Q: The target is a CBS domain-containing protein from Bacteroidota.

Target sequence: MLTVKNVLESKAKPFNTVTPDTLVIDALNLLSSVNLSYLVVMQDQNYQGVFSERDYSRNVILKGRASNSTKVKEVMTTDLPIVGFNDTVEYCMQLMNSHKIRYLLAYDENKSFAGIITIHDLLRQVINNREGIFNSSVAQELINNDESGKIY

Starting minibinder: SDERRRRFERLTRRLAEMIPQITKYLEETGDADFVKLLIEALIHIFKDEVSEEVIEKLREVLEKAERML

The predicted pose of the binder on its target:
Amino acid sequence: MLTVKNVLESKAKPFNTVTPDTLVIDALNLLSSVNLSYLVVMQDQNYQGVFSERDYSRNVILKGRASNSTKVKEVMTTDLPIVGFNDTVEYCMQLMNSHKIRYLLAYDENKSFAGIITIHDLLRQVINNREGIFNSSVAQELINNDESGKIY
Amino acid sequence: SDERRRRFERLTRRLAEMIPQITKYLEETGDADFVKLLIEALIHIFKDEVSEEVIEKLREVLEKAERML
């Protein structure tokens, strides 16, 4: 069975970080430059939260806040469910589906922050394990374009 | 905008192309647990990004998988 550890080991890209005091406008500029929909908020190597496009929409735009005077720590998501290295991909998908969330916080065996698991990471794993039935180019295109925000 | 419309149409088409593949997989393997998880995730991701017709077709496959469980 594939686990959180397998998913994290298969990811080649480091996640991108900001600090809690980063202004939302600076976080948005970083998001656009790295072609991702989320940033990990870190202070002194300690995980603090996630700032995503949904956080911007829901907690900055809809609340009438100014991006040039709002700090990421004021609007970031801090209540993501935690999973460990031995949790299965299927369990993680069930958790994301039932809570209607796209991200999980992963901790290693030492209870240290190990990374973020996204619903796209999980979809990619489950589809790749059933190769030969799915047209992988269609599935990969669909998942990769949604994850990156790329328009084609 | 035109770009948002083109993305919507493109995603709708790509997701619609997966539906027969998922249905065939379910029918051939009986892997209803996997199909349920996959369909729920696709609806979770793409609701409001694709046509309601495609979402409804996904729900039909989900119901089929749930009856097999």

A: The structures and binding effects that follow may be plausible, but all are computed, not measured.

Q: What does I22V+F46P do in the first trial?

A: Its predicted effect is strongly negative. In the parent, binder Ile22 rests against target Phe134, and binder Phe46 against target Leu142 and Asp146. The variant has no reliable placement. Both side chains shrink and proline may distort the second helix, but either mutation could be responsible.

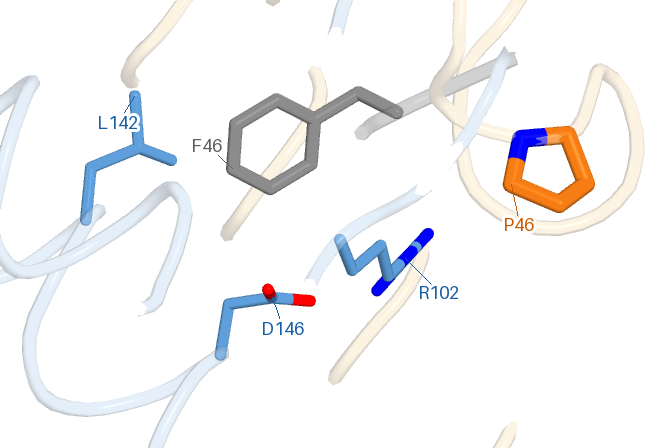
F46P overlaid on the parent's pose, with the old side chain gray, the new one orange, and target Arg102, Leu142 and Asp146 blue. Throughout, dashed lines are the polar contacts of just the one model drawn; only those that persist from model to model count as bonds in the text.

Q: And H44Y?

A: The predicted effect is negative. On the binder's second helix, tyrosine keeps histidine's hydrogen bond to the target's Ile101 backbone and adds one to Lys100. It also trades contact with target Ile119 for Arg102, possibly sacrificing useful nonpolar packing.

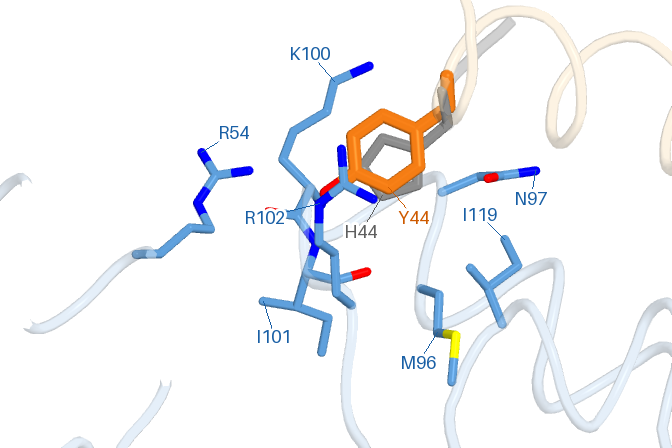
H44Y beside target Lys100, Ile101, Arg102 and Ile119.

Q: What about E17I+F34Q?

A: Strongly negative, by prediction. Binder Glu17 only grazes target Val138, whereas binder Phe34 covers target Val126, Arg130 and Phe134. The variant's position is uncertain, perhaps because glutamine cannot replace that aromatic surface.

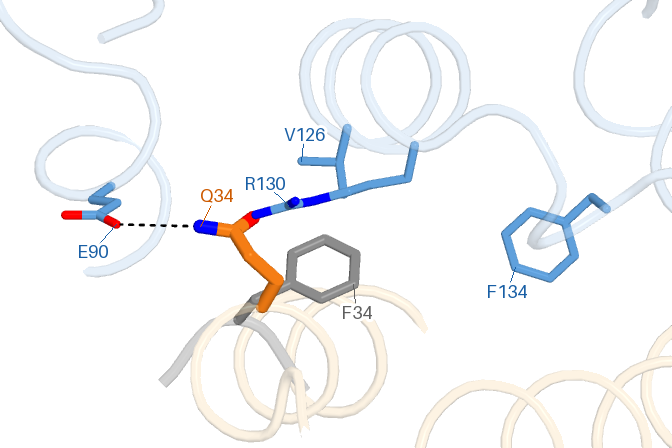
F34Q with target Val126, Arg130 and Phe134.

Q: How does Q21E+Y25F fare?

A: The prediction is negative. In the parent's first helix, Gln21 hydrogen-bonds to the target's Asn135 backbone, and Tyr25 to target Arg130. Phenylalanine lacks the hydroxyl for that bond, though no dependable pose emerges to show what changes.

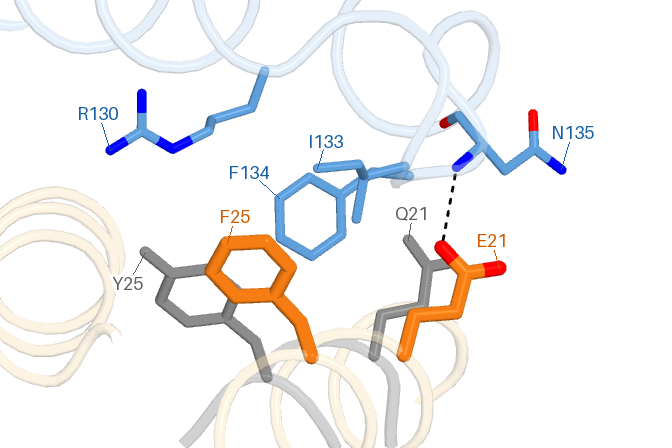
Q21E+Y25F near target Arg130, Phe134 and Asn135.

Q: What happens with F46R?

A: This mutation alone has a large negative predicted effect, leaving no convincing complex. Binder Phe46 lies against target Leu142 and Asp146. Arginine could in principle pair with the aspartate, so the ring's nonpolar packing seems to matter more.

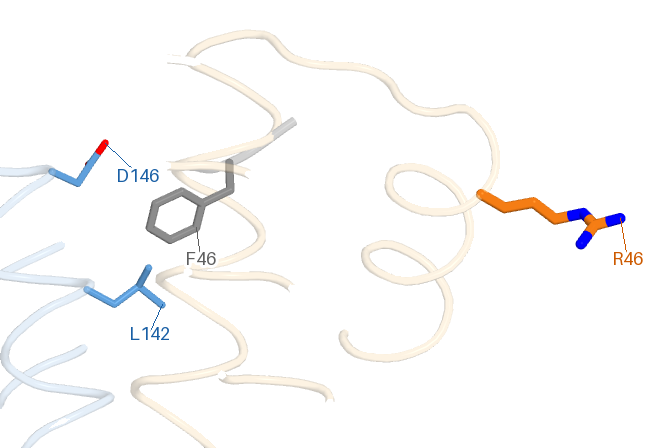
F46R overlaid on the parent's pose, beside target Leu142 and Asp146.

Q: And E3R+F34L?

A: The predicted effect is negative, and the placement is unresolved. Binder Glu3 hardly reaches target Ile151, so the likelier cause is leucine covering target Val126, Arg130 and Phe134 less well than a ring.

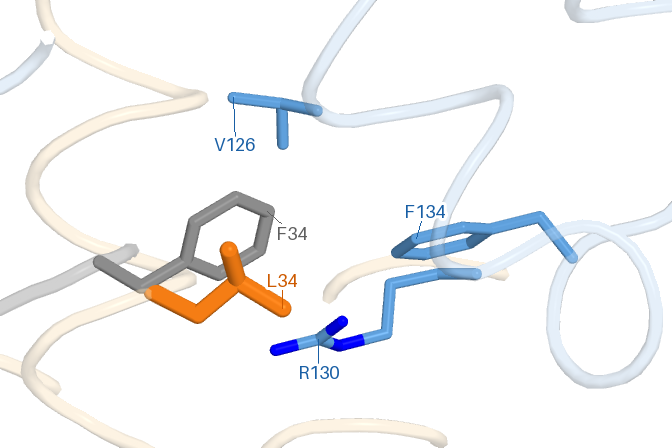
F34L with target Val126, Arg130 and Phe134.

Q: What does E3F+L11F give?

A: A roughly neutral predicted effect, so the parent stays. Binder Phe3 settles against target Ile151, and binder Phe11 reaches beyond target Leu142 to Asn145 and Asp146, while binder Leu37 loses target Met93. Extra contact here brings no evident net benefit.

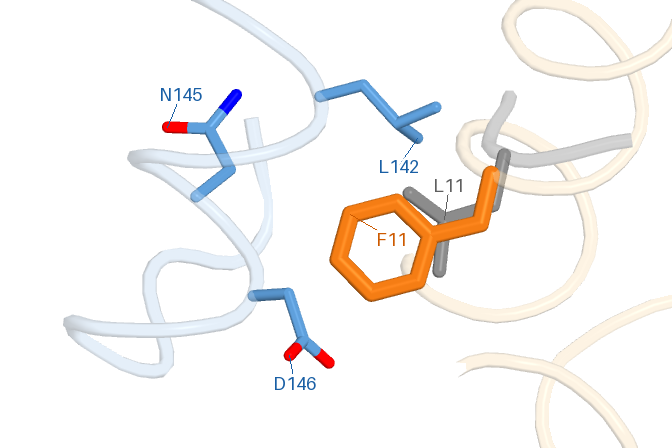
L11F beside target Leu142, Asn145 and Asp146.

Q: How about R10K+F46V?

A: It comes out negative in the prediction, with no trustworthy pose. Binder Arg10 merely brushes target Ile151. Valine may be too short to replace binder Phe46 against target Leu142, although the mutations are not separated.

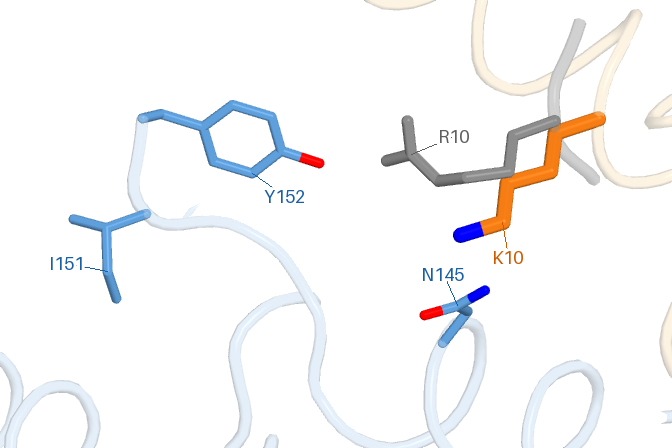
R10K near target Asn145, Ile151 and Tyr152.

Q: And F34Y+H44Y?

A: The predicted effect is positive, and this becomes the parent. Binder Tyr34 keeps a ring against target Val126 and Arg130 and adds a hydrogen bond to the Val126 backbone. Binder Tyr44 bonds to the backbone of target Met96 as well as Ile101, and retains Ile119. Since H44Y alone is unfavorable, the gain probably comes from F34Y or the combination.

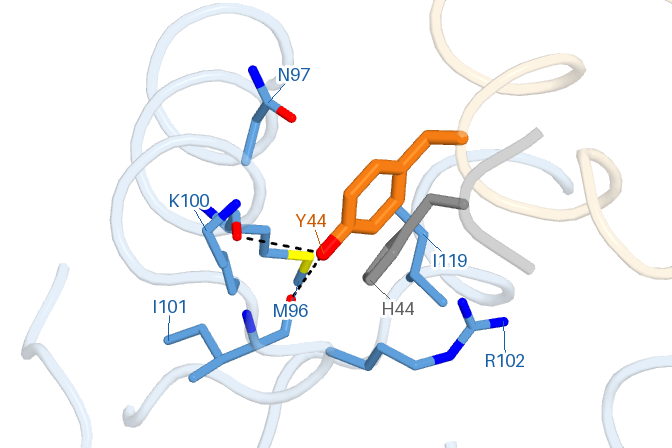
H44Y among target Met96, Asn97, Ile101 and Ile119.

Q: What does Y25F+K36R do to that parent?

A: Its predicted effect is negative. Binder Arg36 forms a salt bridge with target Glu90, which lysine scarcely reaches, but binder Phe25 cannot make tyrosine's hydrogen bond to target Arg130. Both trials containing Y25F suggest the hydroxyl matters, though neither isolates it.

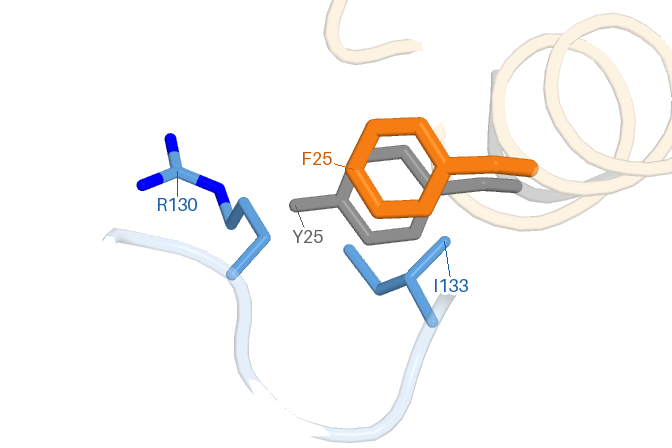
Y25F beside target Arg130 and Ile133.

Q: What about R10E+L38P?

A: The computed effect is negative. Reversing binder Arg10's charge removes its salt bridge to target Glu141. Binder Pro38 still meets target Val126 and Phe134 but may strain its helix. Binder Tyr25 and Asp31 lose their polar links to target Arg130, and binder Tyr34 its bond to target Val126.

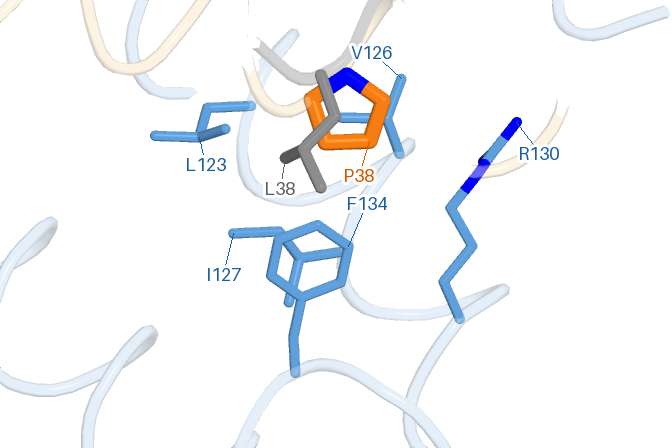
L38P with target Val126, Arg130 and Phe134.

Q: And Q21N+Y44V?

A: A strongly negative effect is predicted, with no settled pose. Valine cannot reproduce binder Tyr44's side-chain hydrogen bonds to target Met96 and Ile101. Shortening binder Gln21 may also cost its bond to target Asn135.

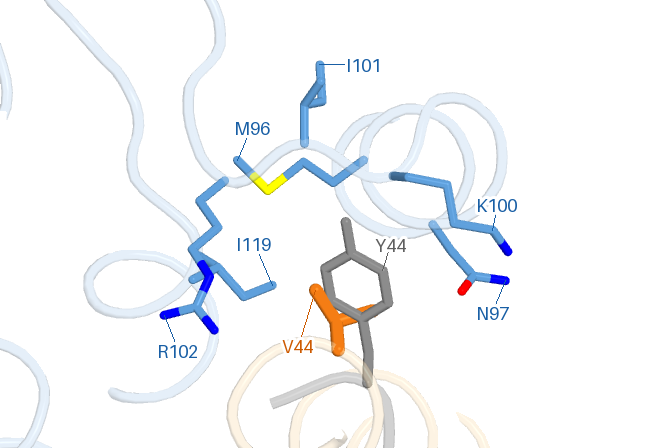
Y44V among target Met96, Ile101 and Ile119.

Q: How does M18F+E49K turn out?

A: The predicted effect is positive, and both mutations carry forward. On the binder's first helix, Phe18 keeps methionine's contacts with target Phe134 and Leu142 and adds Ile127 and Val138, a nonpolar patch suited to a ring. In a binder loop, Lys49 replaces a glutamate without steady contacts and forms a salt bridge with target Asp146, despite the like charge of target Arg102 nearby. Either or both could supply the gain.

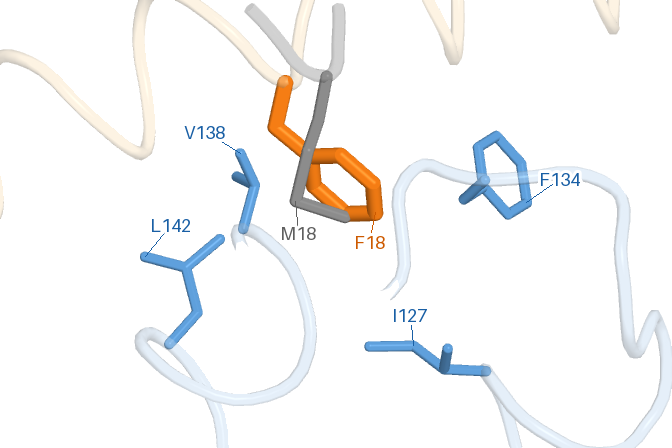
M18F with target Ile127, Phe134, Val138 and Leu142.

Q: What about A41I?

A: The prediction is strongly positive, making this the parent. Binder Ala41, on the second helix, only skims target Met93 and Leu123. Isoleucine presses against both, plus target Ile119, Leu122 and Val126, apparently filling a hydrophobic pocket that alanine leaves mostly empty.

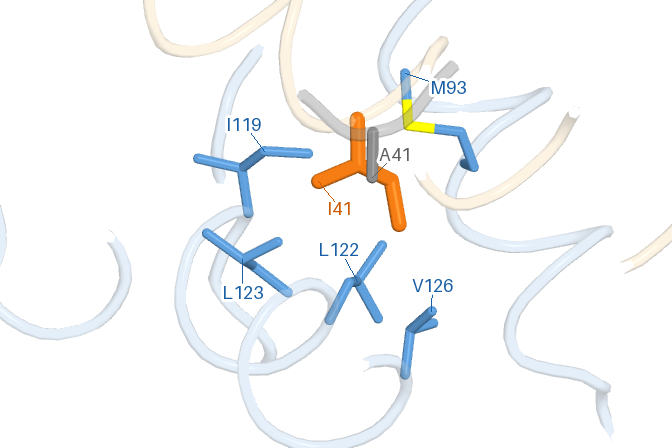
A41I among target Met93, Ile119, Leu122, Leu123 and Val126.

Q: And R10W+I41M?

A: Here the predicted effect is negative. Binder Trp10 reaches target Glu141, Asn145 and Ile151, where this parent's arginine has no lasting contact. Binder Met41, however, loses target Ile119. Branched isoleucine may fit the pocket better than flexible methionine, though tryptophan could contribute to the decline.

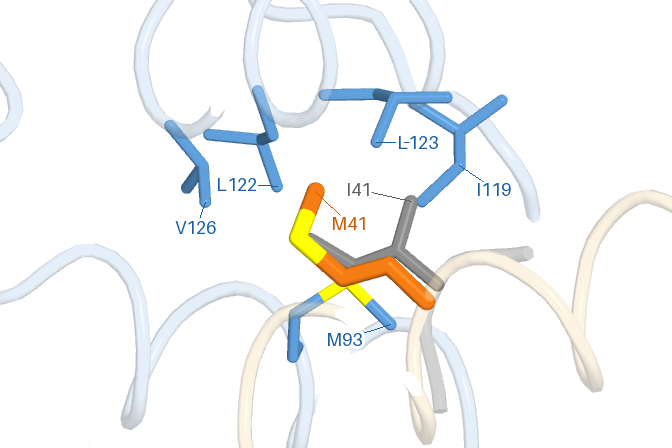
I41M among target Met93, Ile119, Leu122, Leu123 and Val126.

Q: What comes of R7N+L11E?

A: A large negative effect is predicted. Both new side chains hydrogen-bond to target Asn145, which binder Arg7 and Leu11 already contact, so local changes explain little. Farther away, binder Ile41, Tyr44 and Ile45 lose contacts with target Val126, Arg102 and His120 respectively, suggesting that the second helix shifts.

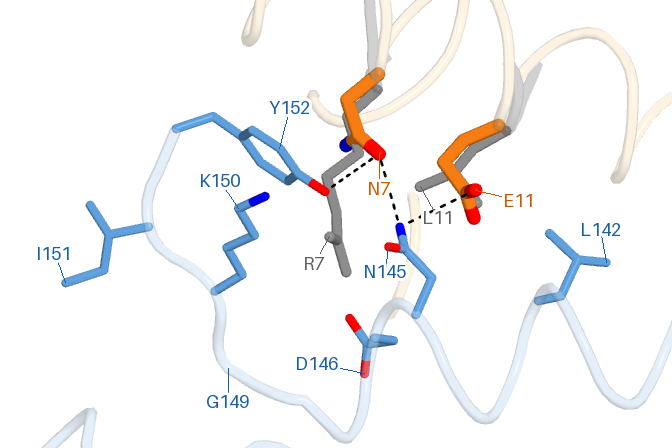
R7N+L11E near target Leu142, Asn145 and Asp146.

Q: How about R7V+F18V?

A: Strongly negative is the prediction. Binder Val7 touches target Tyr152 but lacks arginine's bond to the target's Asn145 backbone. Binder Val18 keeps target Phe134 and Val138 while losing Ile127, Ala139 and Leu142, and is probably too small to span that patch.

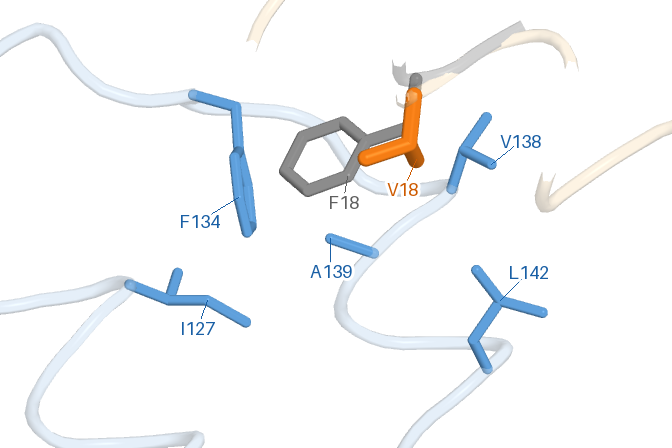
F18V with target Ile127, Phe134, Val138, Ala139 and Leu142.

Q: And R10K+L37R?

A: The pair has a strongly negative predicted effect. Binder position 10 makes little contact either way. Binder Leu37 lies against target Glu90, Met93 and Val126, but arginine keeps only Glu90, so lost hydrophobic packing is the likely cost.

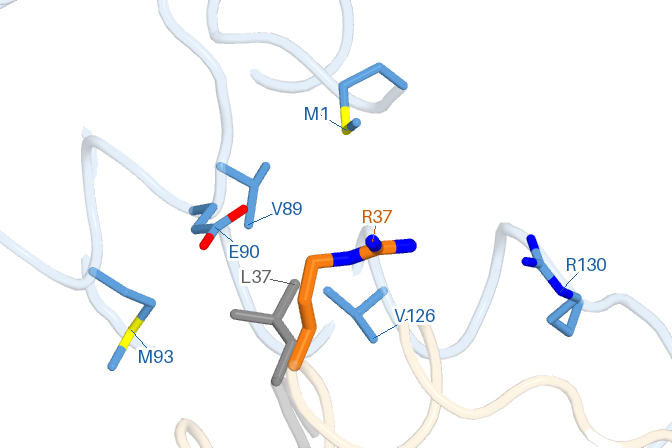
L37R near target Glu90, Met93 and Val126.

Q: What does R10P+I45Q do?

A: The predicted effect is strongly negative. Binder Gln45 hydrogen-bonds to target Arg102 and Asp146 but gives up isoleucine's packing against target His120 and Leu123, apparently a poor exchange. Binder Pro10 has no stable target contact, yet could disrupt the first helix.

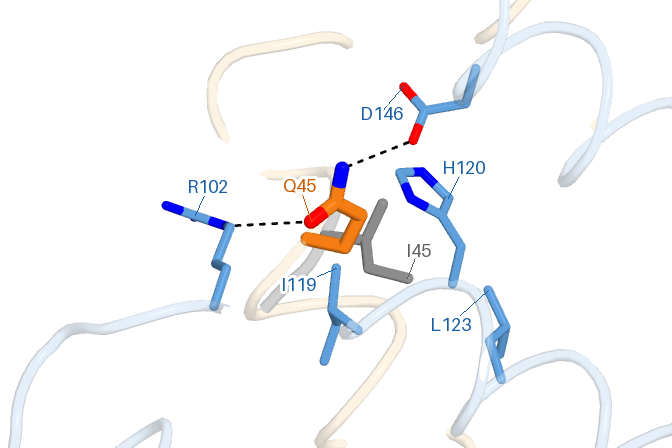
I45Q with target Arg102, His120, Leu123 and Asp146.

Q: Which design is best overall?

A: The one carrying M18F+F34Y+A41I+H44Y+E49K. Its predicted effect relative to the start is strongly positive, and its interface is confidently modelled.

Final sequence: SDERRRRFERLTRRLAEFIPQITKYLEETGDADYVKLLIEILIYIFKDKVSEEVIEKLREVLEKAERML

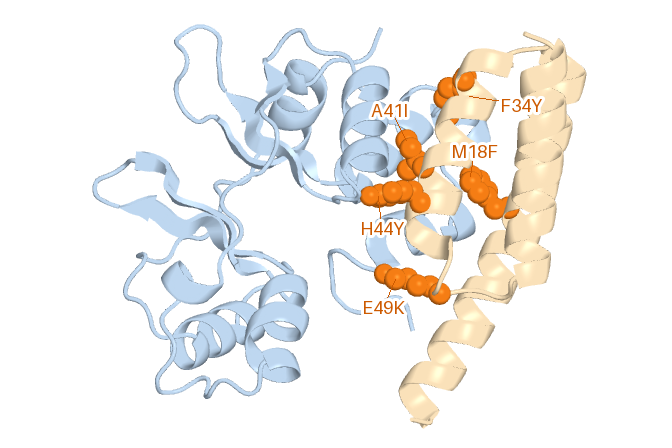
The final complex, with the target pale blue, the binder pale orange and the mutated side chains as orange spheres.

Q: What does this target want from a binder?

A: The predictions favor a well-filled hydrophobic center. The clearest case is binder Ile41 among target Met93, Ile119, Leu122, Leu123 and Val126, flanked by binder Leu37 and Ile45. They also favor aromatic rings at binder positions 18, spanning target Ile127 to Leu142, and 46, against target Leu142.

Around that center, mostly on evidence from paired mutations, they favor binder Tyr34 and Tyr44 bonding to the target backbone, binder Tyr25 and Asp31 engaging target Arg130, and binder Lys49 pairing with target Asp146. They disfavor shrinking the aromatic residues, putting charged or polar groups in place of the nonpolar ones, and introducing proline into either helix.